# Nanobody mutations at a helical face of EG19_04065

The binder covers a largely helical surface of the nucleoid-associated protein EG19_04065 from Thermoanaerobaculum. Here glutamates border a nonpolar patch, next to a glycine-rich loop. The binder is a nanobody that engages this surface mainly through its CDR2 and CDR3 loops.

Target sequence: MKIQELLRQAQKAQESLQQQLSQLEVEGRAGGGLVVVRLNGLKELKGVSFEPSALTEADAELLAEMVKVAWEEAAREADAKAKGLLASMGLPGGLF

Starting nanobody: EVQLVESGGGLVQAGGSLRLSCVASGINISKALLAWYRQPPGNERDWVATILRRRINYADSVKGRFTVSRDNAKNTLYLQMNSLEPEDTATYYCWDLKNRIWGQGTLVTVSS

Co-folded model of the target and the binder:
């Protein structure tokens, strides 16, 4: 197999993986749902939602920390879904 | 330095009750977002309940059976667990969101 063909096939596989990951959605939650962060499988931010009580009960520093916690949970879910996707494609989870 | 110390775990029969305590130092629990989590043997930590000021949220699996309260004078968070089932067997942890601090955990074992 020519090296140029291997590189082209690898590039197509990467593009297909990115497309599939971009279509996956995940959530992370903080404070039992006071803040919810949504990411896609590429960990791109799709949204942040606040319960009204979070806005009245938490100061800005705590709200910011809740967003970070929710993002981290969403990121872990994105990683889990990506590993599942790689496994369903027959690829080892460590390749990316 | 922020510390959380859980206590009150033990062996209890199904249908029984147990009260867990989490003594905090280095934070004012009246303003903190605190949570109870539990880790069943061989499993990941699961969220149980969260308290922020007067607002308390519970996981569906424990609603109506578990009650969170706190004593601001003692800087202590409580988890009252009633109608315990074997599925409630876990190490229970107190968590402070702002500082990302966990307690050491306290083991609850519910026998049939």
């Amino acid at each position: 197999m020519k090296i140029q063909e291997l590189l082209r096939q690898a590039q197509k596989a990467q593009e297909s993986l990115q497309q599939q990951l971009s279509q996956l959605e995940v959530e992370g939650r903080a404070g039992g749902g006071l803040v919810v962060v949504r990411l896609n499988g590429l960990k791109e931010l799709k949204g942040v939602s606040f319960e009204p009580s979070a806005l009245t009960e938490a100061d800005a520093e705590l709200l910011a920390e809740m967003v970070k916690v929710a993002w981290e949970e969403a990121a872990r879910e994105a990683d889990a879904k990506a590993k599942g996707l790689l496994a369903s494609m027959g690829l080892p989870g460590g390749l990316f | 330095e922020v510390q959380l110390v859980e206590s009150g775990g033990g062996l209890v029969q199904a249908g029984g009750s147990l009260r867990l305590s989490c003594v905090a130092s280095g934070i004012n629990i009246s303003k903190a977002l605190l949570a109870w989590y539990r880790q069943p043997p061989g499993n990941e930590r699961d969220w149980v309940a969260t308290i922020l000021r007067r607002r308390i949220n519970y996981a569906d699996s424990v609603k109506g059976r578990f009650t969170v309260s706190r004593d601001n004078a003692k800087n202590t968070l409580y988890l009252q667990m009633n109608s315990l089932e074997p599925e409630d067997t876990a190490t229970y942890y107190c968590w402070d969101l702002k500082n990302r601090i966990w307690g050491q955990g306290t083991l609850v074992t519910v026998s049939s």

All structures and binding outcomes are computed, and none has been checked by experiment. Residues are numbered sequentially along each chain, not by an antibody scheme. Every mutation is in the binder, and each step is compared with the parent sequence, the best design up to that point.

## CDR2 and its surroundings

In step 1, the binder bearing R53->K is predicted to perform like the parent sequence, which is retained. Both CDR2 residues lie against target E57 and hydrogen-bond to its backbone. The arginine's salt bridge to E57 is absent with lysine, so it appears dispensable here.

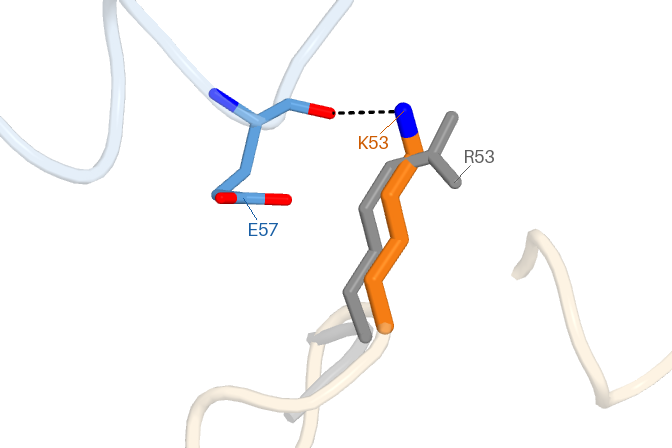
R53->K beside target E57, with the old side chain in gray, the new one in orange and target residues in blue. In every panel, a dashed line is a polar contact in that particular model; the discussion ignores those that don't recur across predictions.

In step 2, L52->F/L97->F produces far looser predicted binding and is dropped. In the parent, L52 of CDR2 rests on target E57 and L62, while L97 of CDR3 covers target E65, M66 and V69. The variant has no reliable placement. Crowding by a ring is possible, but neither mutation can be singled out.

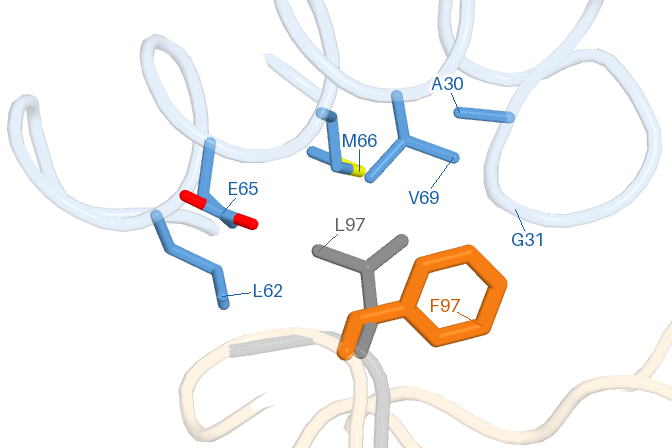
L97->F among target G31, L62, E65, M66 and V69.

In step 3, the prediction for L52->D/R55->M is a large loss in binding, and the parent stays. No dependable complex emerges. R55 of CDR2 gives up its hydrogen bond to target S53, but the likelier liability is the aspartate, which would bring a negative charge up to target E57 and the nonpolar L62.

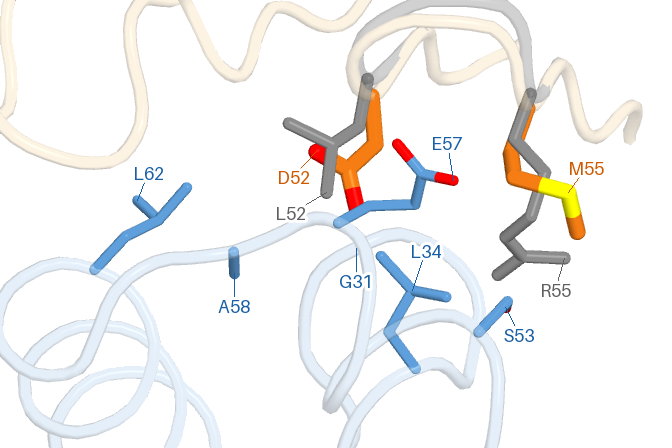
L52->D/R55->M laid onto the parent's pose, near target L34, S53, E57 and L62.

In step 4, a binder edited by T50->I/L52->F is expected to bind far less strongly, and it is set aside. T50 of CDR2 sits against target G31, where a close approach to the backbone may leave little room for isoleucine. With the binding mode unresolved and two residues changed, the cause remains uncertain.

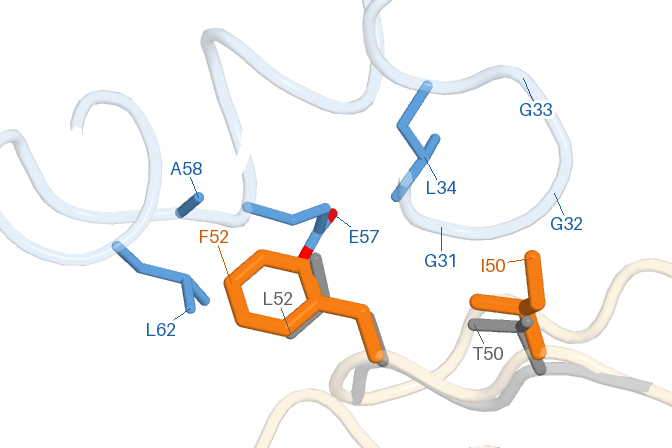
T50->I/L52->F laid onto the parent's pose, near target G31, G32, E57 and L62.

## CDR3 along the helix

In step 5, the binder bearing R100->Y falls far below the parent in predicted binding and is discarded. R100 of CDR3 forms salt bridges with target E65 and E72 and touches V69, despite the like charge of target K68 nearby. Tyrosine cannot pair with these acids in the same way, which probably explains why the variant finds no convincing pose.

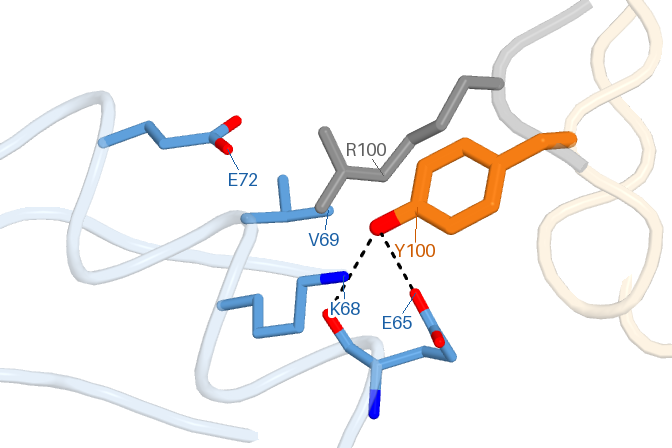
R100->Y beside target E65, K68, V69 and E72.

In step 6, R55->Q/R100->W gives much weaker predicted binding and is not kept. The variant cannot be placed reliably. Glutamine alters the contact with target L34 and S53, but the loss of charge between target E65 and E72 could suffice, given step 5.

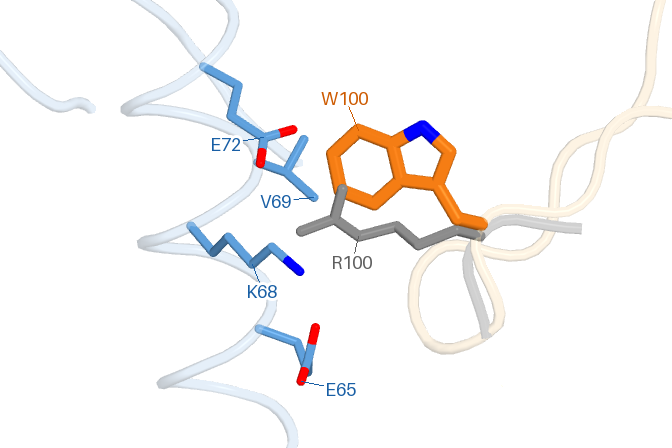
R100->W beside target E65, K68, V69 and E72.

In step 7, the computed result for R53->K/K98->M is a gain in binding, and this variant becomes the parent. K98 of CDR3 contacts only target E61, forming a salt bridge. Methionine gives up that bridge but lies across target E61, L62 and E65. Since R53->K alone is neutral, the gain probably comes from M98, whose flexible nonpolar chain can cover both the leucine and the glutamates' aliphatic stems.

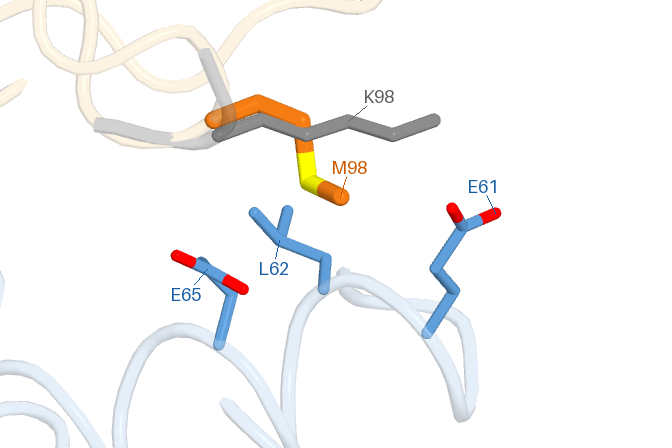
K98->M against target E61, L62 and E65.

## The nonpolar patch and its borders

In step 8, a binder carrying T50->N/L97->I is predicted to bind much less strongly, so the parent stands. No credible complex is obtained. Isoleucine branches closer to the backbone than leucine and may fit target M66 and V69 poorly, while asparagine changes the shape facing target G31. Either could be responsible.

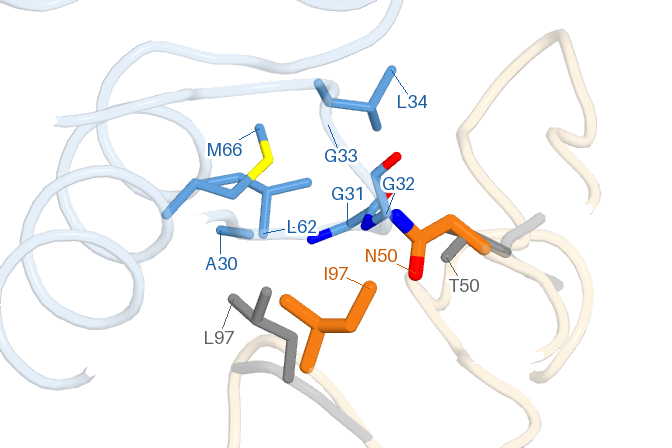
T50->N/L97->I laid onto the parent's pose, near target G31, G32, L62 and M66.

In step 9, the binder bearing L97->W/R100->S underperforms the parent by a wide margin in the prediction and is dropped. Its position on the target is unresolved. Serine removes the charge that pairs with target E65 and E72, and tryptophan adds considerable bulk over target M66, so there are two plausible causes.

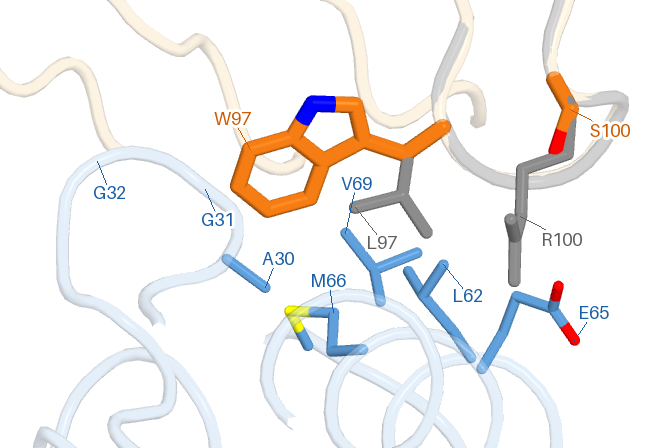
L97->W/R100->S laid onto the parent's pose, near target L62, E65, M66 and V69.

In step 10, L52->Q/R100->Y produces far looser modelled binding and is rejected. L52 now contacts target L34, E57, A58 and L62, a mostly nonpolar setting for an amide. The variant lacks a dependable pose, but so does R100->Y alone in step 5, so little can be learned about glutamine.

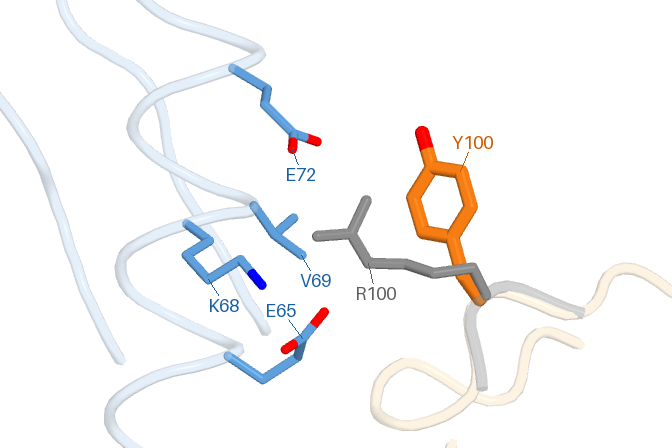
R100->Y laid onto the parent's pose, near target E65, K68, V69 and E72.

In step 11, the prediction for L52->K is a large loss, and the parent is unchanged. This single mutation leaves the binder without a reliable placement. Although target E57 is close, position 52 also faces target L34, A58 and L62. Burying a charge among them probably costs more than a salt bridge could repay.

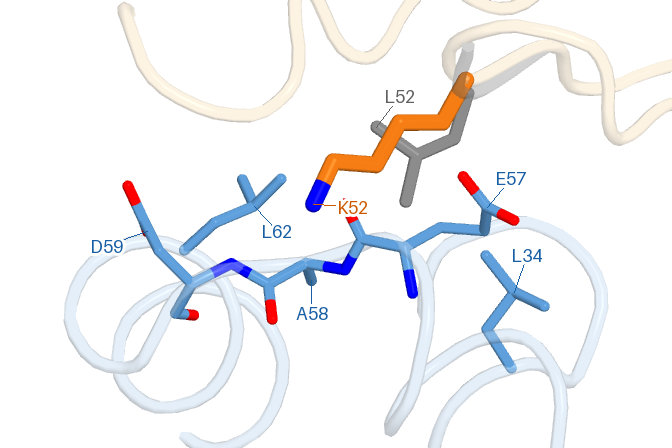
L52->K laid onto the parent's pose, near target L34, E57, A58 and L62.

In step 12, a binder edited by W95->L/M98->H is expected to bind far more weakly and is not carried forward. Leucine shrinks the CDR3 side chain that meets target V69, and histidine puts a polar ring where methionine covers target L62. Both could erode nonpolar contact, but there is no trustworthy complex to separate their effects.

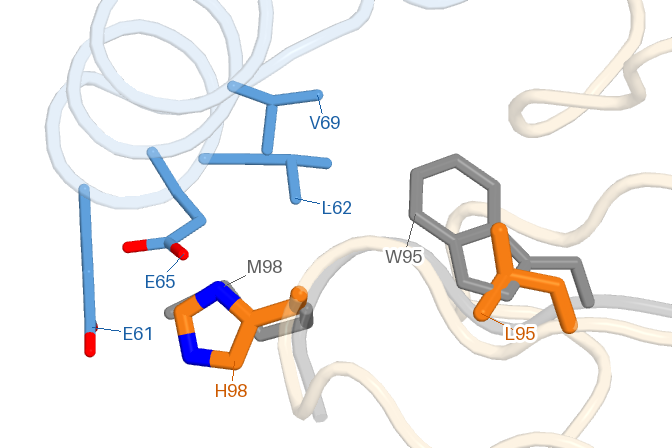
W95->L/M98->H near target E61, L62, E65 and V69.

## The CDR2 edge

In step 13, the binder bearing R55->M outperforms the parent in predicted binding and replaces it. In the outgoing parent, R55 touches only target S53. Methionine reaches target L34 as well, and this nonpolar contact appears to outweigh the loss of packing between binder K53 and target E57. The result also points to aspartate as the main problem in step 3, although the parent differs.

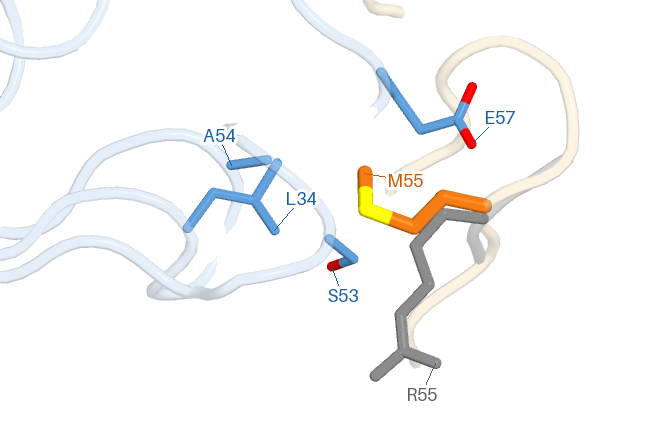
R55->M near target L34, S53 and E57.

In step 14, L52->F gives predicted binding equivalent to the parent's and is not adopted. The ring meets target E57, A58 and L62, just as leucine does. Binder K53 gains packing and a salt bridge with target E57, and L33 of CDR1 gains contact with target G31. Meanwhile, binder T50 loses a hydrogen bond to that glycine's backbone and M55 leaves target L34, so the changes may cancel. Phenylalanine's tolerance here shifts suspicion in steps 2 and 4 toward its partner mutations.

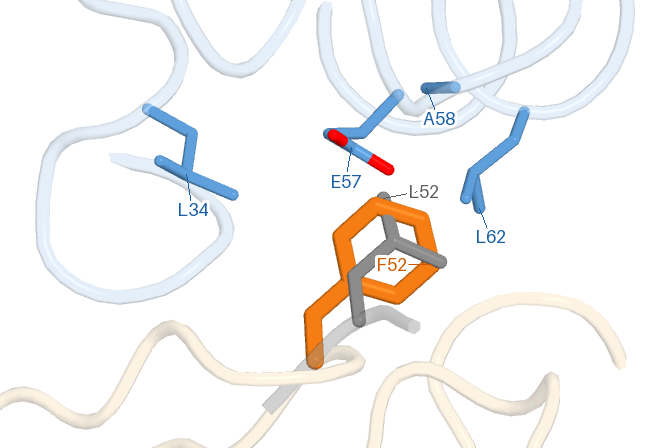
L52->F among target L34, E57, A58 and L62.

In step 15, the computed result for L52->F/M55->I is a gain, and the variant becomes the parent. The contacts shift much as in step 14, except that I55 holds on to target L34 and S53 and adds E57. Because L52->F alone is neutral, the branched isoleucine probably makes the difference, though it may need F52 beside it.

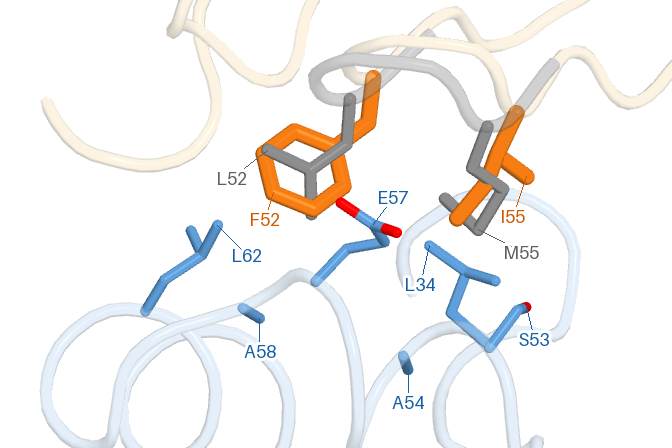
L52->F/M55->I against target L34, S53, E57, A58 and L62.

In step 16, a binder edited by N57->Q is predicted to bind about as strongly as the parent, which is kept. Binder N57 in CDR2 hydrogen-bonds to the backbone of target G31, whereas the longer glutamine rests on target L34. Binder T50 takes over bonding to that backbone, and framework W47 replaces binder L33 in contact with G31. These exchanges appear to balance.

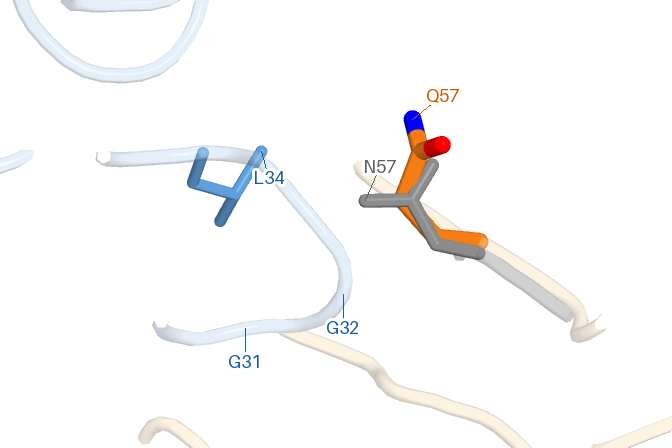
N57->Q near target G31, G32 and L34.

## The charged rim

In step 17, the binder bearing R54->Q/R100->K underperforms the parent in the prediction and is dropped. Position 54 in CDR2 has no persistent target contact with either residue. K100 keeps the salt bridges to target E65 and E72 but loses arginine's contact with target V69. That loss may explain the decline, although removing a positive charge at 54 could also matter against an acidic surface.

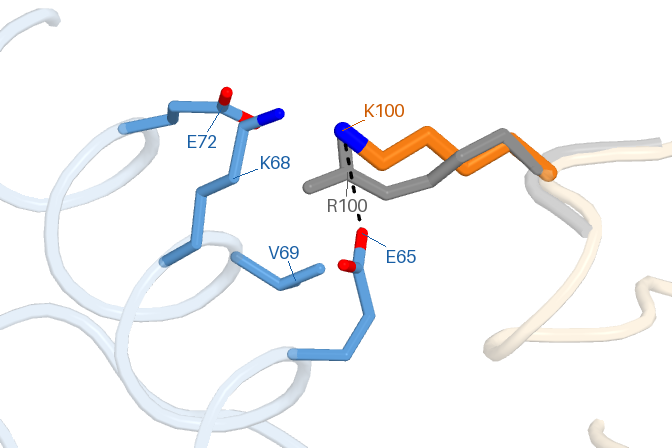
R100->K beside target E65, K68, V69 and E72.

## What the target favors

The best design overall comes from step 15 and carries L52->F/R53->K/R55->I/K98->M relative to the start. Its predicted binding is far better than the starting nanobody's, and its interface is modelled with confidence.

Final nanobody: EVQLVESGGGLVQAGGSLRLSCVASGINISKALLAWYRQPPGNERDWVATIFKRIINYADSVKGRFTVSRDNAKNTLYLQMNSLEPEDTATYYCWDLMNRIWGQGTLVTVSS

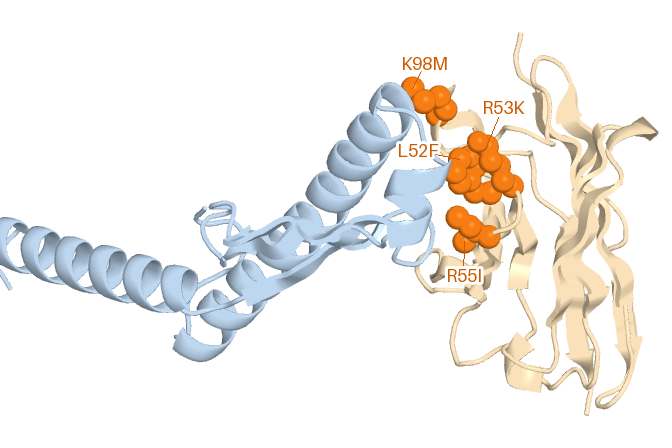
The final complex, with the target in pale blue, the binder in pale orange and side chains that differ from the start as orange spheres.

The predictions favor nonpolar coverage of target L62, M66 and V69, supplied by binder L33, F52, W95, L97 and M98. Position 52 accepts leucine or phenylalanine, while every variant with a charged or polar residue there fares much worse. Two initially charged positions do better as nonpolar ones: methionine at 98, reaching target L62, and methionine at 55, reaching target L34. Isoleucine at 55 improves on this further when paired with F52.

The models favor positive charge at binder position 100, between target E65 and E72, preferably as an arginine that also touches V69. Uncharged replacements there are best avoided. Binder position 53 takes arginine or lysine against target E57, and position 57 takes asparagine or glutamine beside the glycine-rich loop. T50, W95 and L97 are safest left in place, since every variant altering them is predicted to bind far worse, though each also carries a second mutation.